# Shaping a helical minibinder for a bacterial methyltransferase domain

A methionine on a strand, with a lysine next door, marks this site on a bacterial methyltransferase domain-containing protein. The surrounding surface combines helix, strands and loops, and a 90-residue minibinder lies across it. All structures and binding effects here are computed estimates, untested by experiment.

Target sequence: MSDKPIGAGKSSFELIDFPALLAELPMADDTCLLDLACGAGAYSLALAERLGKEAEIFAYDLWAEGIERLNREIEARQIKQIQAGLADVTQSIPLEDGCVDVCLMATVLHDFVAIKAEQGVLGELARVVKPGGTLAVVEFKVLDGPPGPPREVRISAETVAKLVCSHGFRLAGMKELGPYNYLSLFQRNK

Starting binder sequence: DDFFDYDDFDEYFDLIEELVEAFIALDIGDDEDFDRFFEALEEAEEEFLEFIREAEEDGDELEEEELEEFLDELYDIMEAVLEELREELR

Modelled complex:
Amino acid sequence: MSDKPIGAGKSSFELIDFPALLAELPMADDTCLLDLACGAGAYSLALAERLGKEAEIFAYDLWAEGIERLNREIEARQIKQIQAGLADVTQSIPLEDGCVDVCLMATVLHDFVAIKAEQGVLGELARVVKPGGTLAVVEFKVLDGPPGPPREVRISAETVAKLVCSHGFRLAGMKELGPYNYLSLFQRNK
Amino acid sequence: DDFFDYDDFDEYFDLIEELVEAFIALDIGDDEDFDRFFEALEEAEEEFLEFIREAEEDGDELEEEELEEFLDELYDIMEAVLEELREELR
Repeated sequence: MSDKPIGAGKSSFELIDFPALLAELPMADDTCLLDLACGAGAYSLALAERLGKEAEIFAYDLWAEGIERLNREIEARQIKQIQAGLADVTQSIPLEDGCVDVCLMATVLHDFVAIKAEQGVLGELARVVKPGGTLAVVEFKVLDGPPGPPREVRISAETVAKLVCSHGFRLAGMKELGPYNYLSLFQRNK
Repeated sequence: DDFFDYDDFDEYFDLIEELVEAFIALDIGDDEDFDRFFEALEEAEEEFLEFIREAEEDGDELEEEELEEFLDELYDIMEAVLEELREELR
């Protein structure tokens, strides 16, 4: 029986200003989106309701129960845009080079940093995100919780920018996403 | 307990957001200039986190004037870095 990751079953989706996030994502009718470390897929489900029918959402997580819940919702709602699967994205992302238009990392980068997996994950993101494509990182403001993880494991927008930009991305924006979170946007170098 | 609340952090973040927008507008492609800006941002963050920690240790409520003076100083430091980068592009 695998241990649950710390914070499994909790989602930042209920904490963030989702309309503000949606407004910042550069999406078209046929956008290919990656929901990296998606948990039970709250972001993927919400995005599928707003995206066109030609859009594709790939949702990967190592949490088997979360993926099972997401797949049940996909089937129950007959959602055609989402492809959900188990993957250890710290090892590899099961996607081809340069196939992703927009990648979302919703409150997971701090977990990768805590286990020293961020370099590998960011390297894989540089591979799968198209040149000129977008990486959107949502994280917690560096203050004491609750909600969210303890302050000592939170990462600042400055730190996120330095980490991401060391992997062939450039900073394209920073915005608040409600009272607890921020969004940093990056564009993959060409 | 935490003397800084999310409203105080939001003032800091608003400043950083404005400075980052100004940096993005320079359209810098040089890795060295990027590193200079983000090293300065990291230093600003370290000073801000130190400012929070000192307020928490003193046990005093943070006054609005103290936060404003601190943020004004950070702005001046970061704006000087931005101006240096602007001059190099000319």

That methionine is target M174. Edits are always in the binder, and every residue numbered above 90 is the target's. Each design is compared with the baseline, the best design so far, initially the starting sequence.

## F9->S and E39->L

True or false: F9->S with E39->L changes binding very little. False; predicted binding deteriorates.

F9, in the binder's first helix, rests against target loop residues K141, V142 and L143. E39, in the second helix, has no steady partner. The variant cannot be placed reliably on the target. Replacing a broad ring with small, polar serine is the likelier cause, though the edits are not separated.

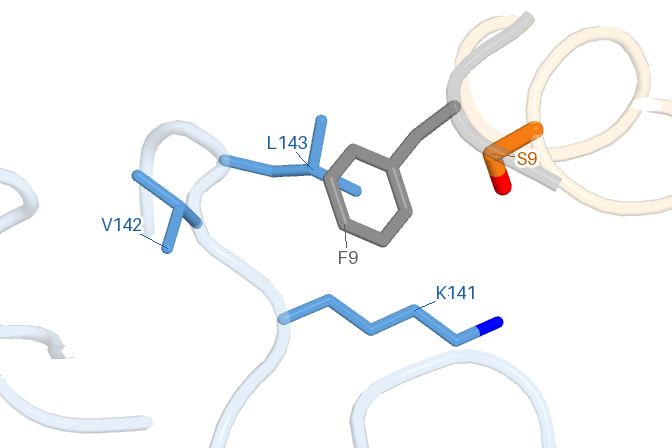
F9->S beside target K141, V142 and L143, with the old side chain gray, the new one orange and target residues blue. Throughout, dashed lines are the polar contacts of just the one model drawn; only those that persist from model to model count as bonds in the text.

## D5->V and F9->Q

Do D5->V and F9->Q strengthen the binder's hold? No, modeled binding gets weaker.

Binder loop residue D5 only grazes target L143. Glutamine at position 9 is longer than serine but still lacks a flat, nonpolar face. No dependable bound arrangement emerges, and either edit could contribute.

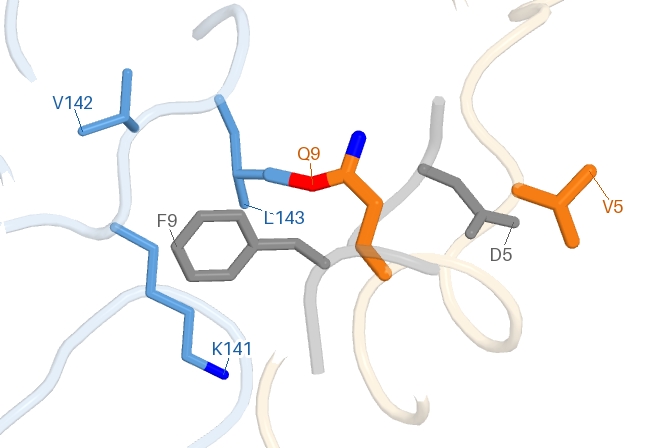
F9->Q and D5->V with target K141, V142 and L143.

## F38->Y and L41->A

Could F38->Y with L41->A weaken the interaction? Yes, it is predicted to weaken it greatly.

In the second helix, F38 contacts target A161 and L171, while L41 leans on E158. Tyrosine may push a hydroxyl into a greasy patch, and alanine has less reach than leucine. Both explanations are inferences, since the variant's placement is uncertain.

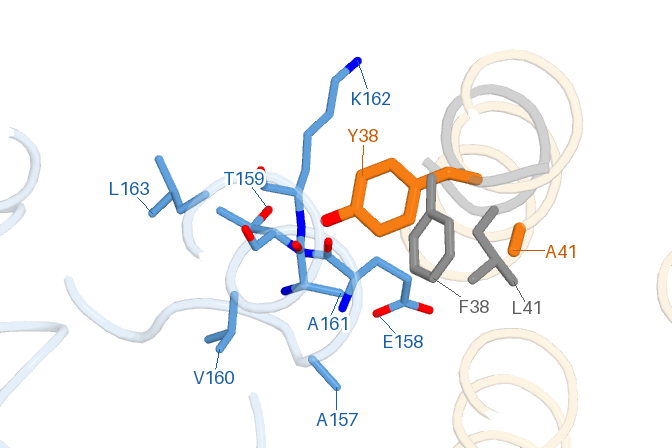
F38->Y and L41->A, overlaid on the baseline's pose, near target E158, A161 and K162.

## F9->Q and F13->E

True or false: F9->Q with F13->E leaves binding much the same. False; computed binding deteriorates sharply.

F13, a helical turn beyond F9, covers target K175, E176 and Y182. Glutamate there removes another ring and could repel E176. The model settles on no convincing complex. This pair fares worse than the earlier one containing F9->Q, hinting that F13 matters too.

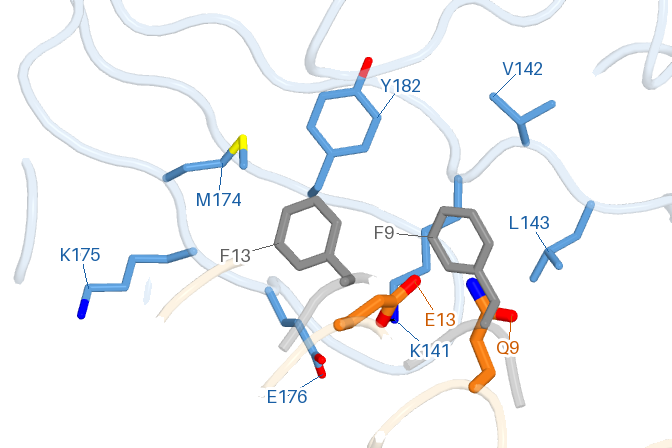
F13->E and F9->Q with target K141, L143, K175, E176 and Y182.

## Y12->D and D14->K

Do Y12->D and D14->K tighten the grip? No, it is expected to become much weaker.

In the first helix, Y12 hydrogen-bonds to target E158, and D14 sits near the like-charged E176. Lysine looks helpful, but aspartate trades a hydrogen-bond donor for a charge that could repel E158. With no trustworthy pose, their separate effects stay unknown.

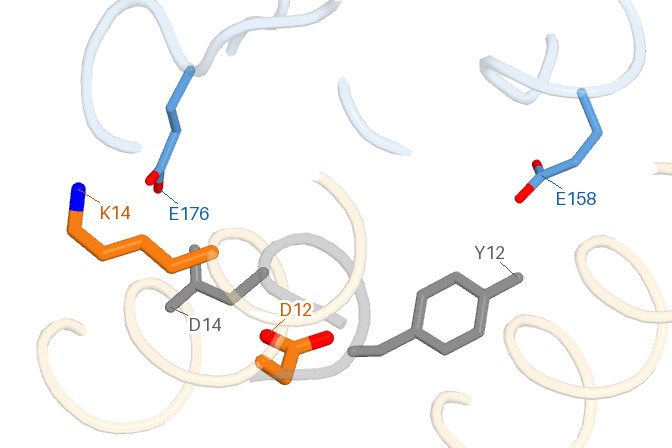
D14->K and Y12->D with target E158 and E176.

## I16->R

Could I16->R loosen the interaction? Yes, predicted binding falls steeply.

I16, in the first helix, just brushes target E158 and M174. Arginine might seem a natural partner for E158, yet the variant finds no reliable fit. A long, charged side chain probably suits this space beside methionine poorly.

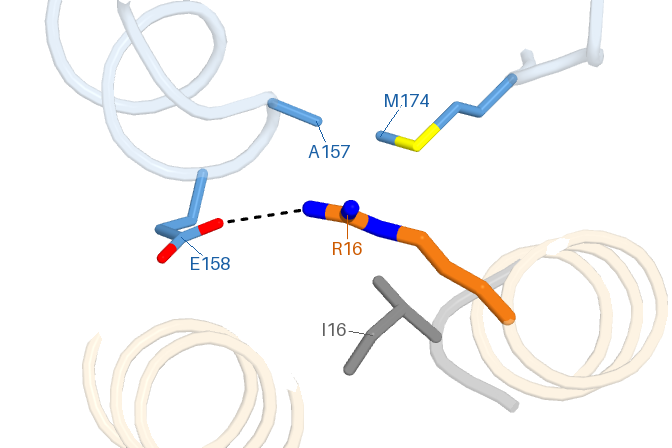
I16->R near target A157, E158 and M174.

## D10->S and I16->L

True or false: D10->S with I16->L makes little difference. False; predicted binding improves.

D10, in the first helix, forms a salt bridge with target K141 but also presses against acidic E176. Serine gives up the bridge and hydrogen-bonds to E176, replacing likely repulsion with attraction. L16 now rests on E158. Binder F13 gains target A157 and V20 gains G173, while F9 loses V142 and E17 loses M174. Neither edit can claim the credit alone, and both enter the baseline.

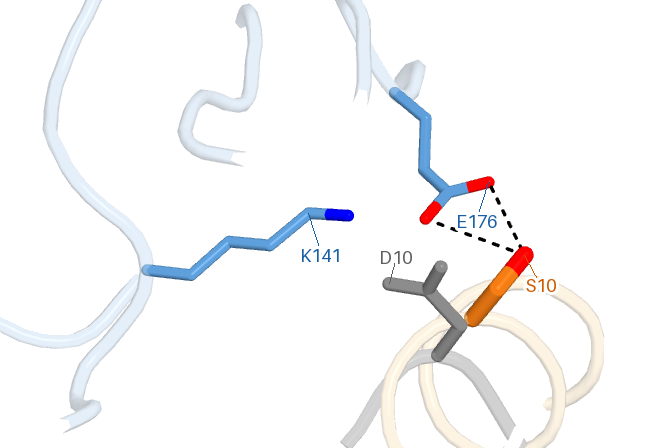
D10->S with target K141 and E176.

## E45->G and E56->K

Do E45->G and E56->K strengthen binding? No, in the model it gets far weaker.

Both positions lie in the second helix. E45 hydrogen-bonds to target S156 but crowds the like-charged E158. E56 forms a salt bridge with R151, near acidic D144. Glycine removes the first side chain, and lysine could repel R151. The variant has no well-defined placement to show which matters.

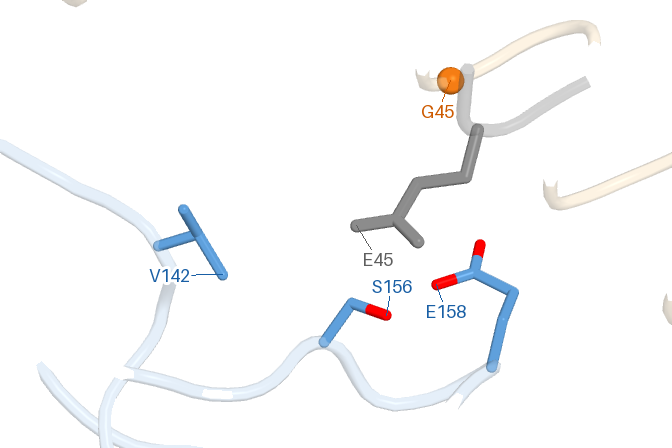
E45->G near target V142, S156 and E158.

## L16->M

Could L16->M weaken the interaction? Yes, it is expected to.

Where leucine sits against target E158, methionine only skims E158 and M174, much as isoleucine did. Nonpolar character alone seems insufficient here, and leucine's particular shape may fit best.

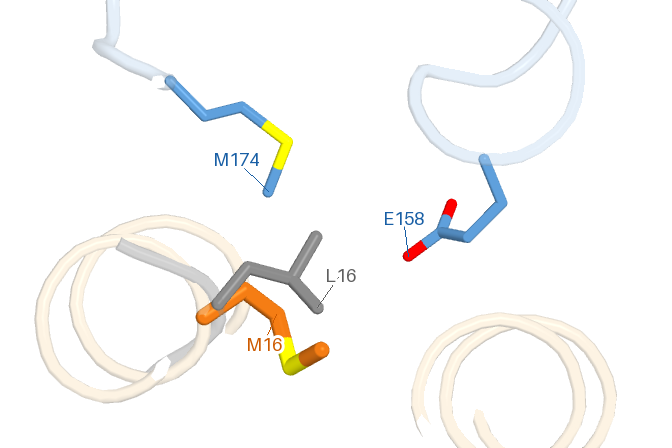
L16->M with target E158 and M174.

## Y12->L and F38->Y

True or false: Y12->L with F38->Y hardly affects binding. False; predicted binding drops heavily.

Leucine cannot make Y12's hydrogen bond to target E158, and tyrosine adds a hydroxyl where F38 meets A161 and K162. The bound arrangement is uncertain. Each position has now been changed in two poor designs, but never alone.

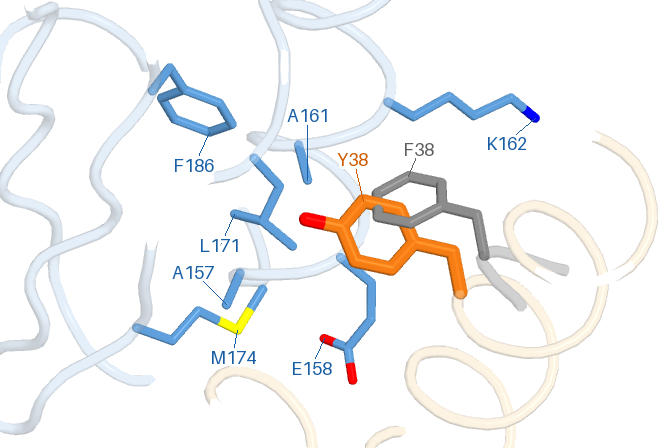
F38->Y, overlaid on the baseline's pose, near target A161, K162, L171 and M174.

## F9->K

Does F9->K strengthen the binder's hold? No, computed binding gets much weaker.

Lysine keeps contact with target L143 but loses K141, whose positive charge may repel it. The disturbance spreads: binder Y12 loses its hydrogen bond to E158, and F13 leaves A157 and M174 while picking up K141.

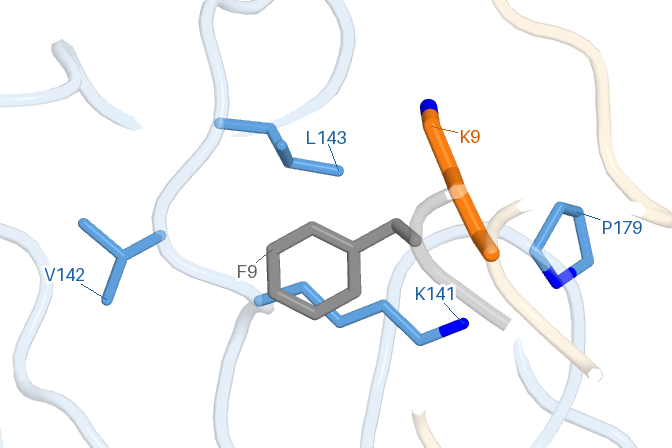
F9->K with target K141, V142, L143 and P179.

## F9->E

Could F9->E weaken the interaction? Yes, the prediction is weaker, though less severely than with lysine.

Glutamate retains both target K141 and L143, and its charge should suit K141 better. Binder L16 gains M174, but F13 trades M174 and K175 for K141. Every polar replacement tried at position 9 comes with a setback, suggesting that the ring both covers the loop and helps seat F13.

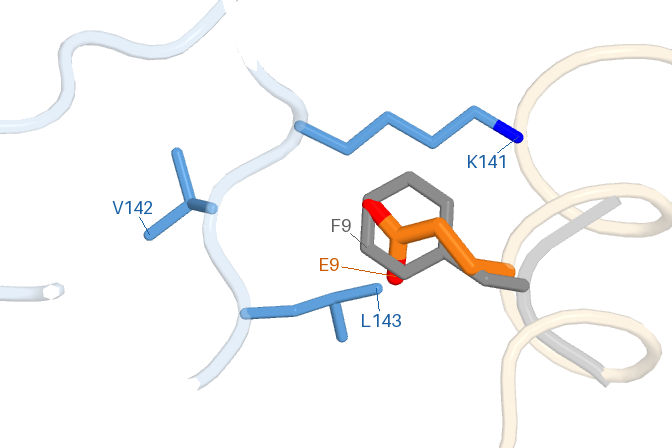
F9->E with target K141, V142 and L143.

## F34->V

True or false: F34->V changes binding very little. False; modeled binding improves.

F34, in the second helix, contacts target C165 and L171, whereas valine has no steady partner. However, binder F38 now reaches C165, L16 reaches M174, and loop residue D27 forms a salt bridge with R170, although V20 loses G173. The smaller side chain may let its neighbors settle closer. V34 joins the baseline.

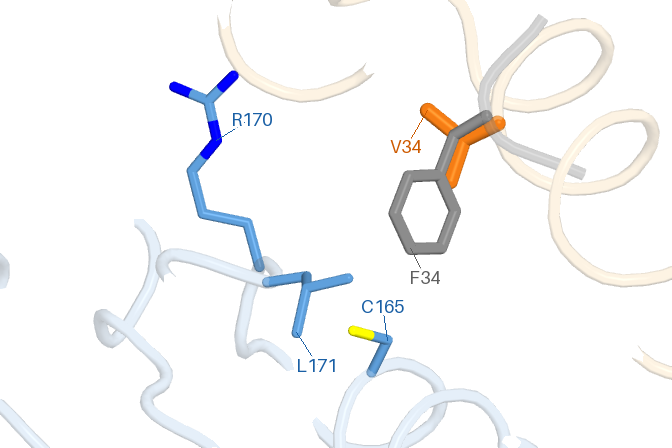
F34->V near target C165, R170 and L171.

## F23->Y and E39->D

Do F23->Y and E39->D strengthen the hold? Yes, they are predicted to.

Neither original residue steadily contacts the target. Y23, in the first helix, lightly touches L171, and D39, although shorter than glutamate, forms a salt bridge with K162. That bridge is the more apparent explanation, but neither edit is tried alone. Both are carried forward.

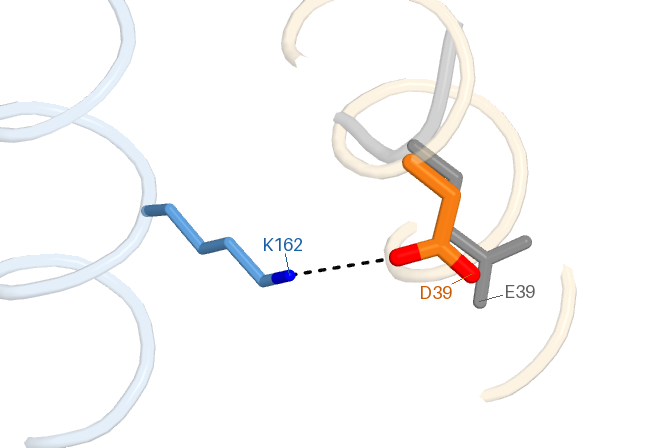
E39->D with target K162.

## E45->G

Could E45->G alone weaken the interaction? Unlikely; it is predicted to strengthen it.

Glycine gives up the hydrogen bond to target S156 and only grazes E158, but it also removes a like-charge pairing. Binder F9 and L49 now meet V142, and I52 meets L143. Losing charge and bulk apparently lets the second helix approach the target loop. This casts suspicion on E56->K in the earlier pair, though the baseline has since changed. G45 stays.

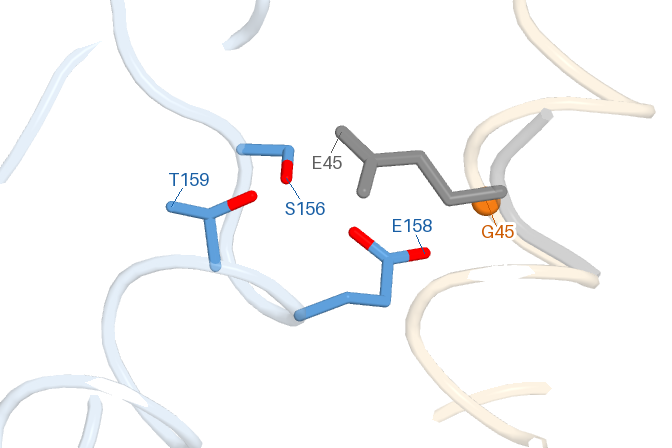
E45->G near target S156, E158 and T159.

## Y6->W and D27->K

True or false: Y6->W with D27->K has little effect. False; predicted binding deteriorates badly.

Y6, in the first helix, nestles against target K141, L143 and Y180 and hydrogen-bonds to R154 and the D144 backbone. Tryptophan is bulkier and lacks the hydroxyl, while lysine at position 27 cannot keep the salt bridge with R170. No reliable pose results, and either change could be responsible.

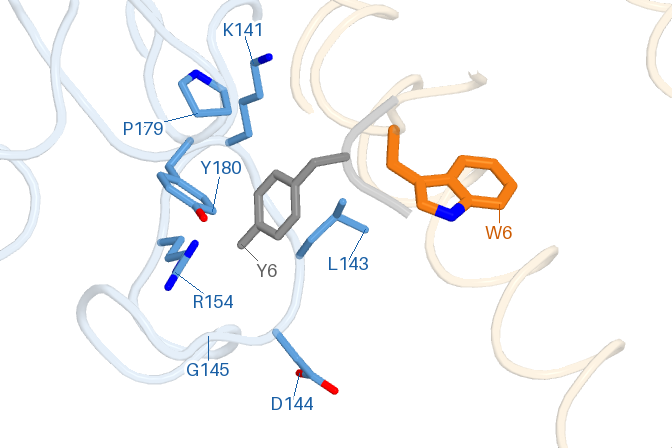
Y6->W, overlaid on the baseline's pose, near target K141, L143, D144, R154 and Y180.

## What this target wants from a binder

The best design carries D10->S, I16->L, F23->Y, F34->V, E39->D and E45->G. Its predicted binding is far better than the start's, with a confidently modeled interface.

Final binder sequence: DDFFDYDDFSEYFDLLEELVEAYIALDIGDDEDVDRFFDALEEAGEEFLEFIREAEEDGDELEEEELEEFLDELYDIMEAVLEELREELR

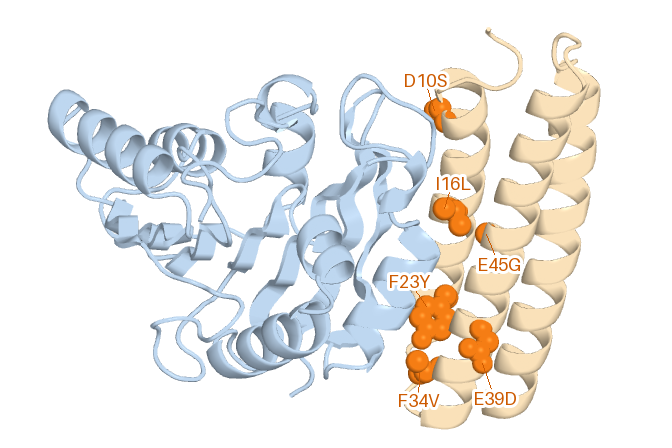
The final complex, with the target pale blue, the binder pale orange and side chains that differ from the start as orange spheres.

The predictions favor an aromatic face on the first helix: Y6 and F9 on the target loop around L143, Y12 bonding to E158, and F13 over M174 through E176. Of these, only F9 is tested alone. Nonpolar L16, V20, I24 and F38 extend the interface across target M174, L171 and A161.

Around this core, the models favor acidic residues facing basic ones: binder E21 with K175, D27 with R170, D39 and E42 with K162, and E56 with R151. They also favor small, uncharged side chains at binder positions 10, 34 and 45.

They disfavor polar or charged residues at position 9, arginine or methionine at 16, and an acid crowding target E158. More tentatively, they argue against tyrosine at 38 and against reversing the charges that form salt bridges.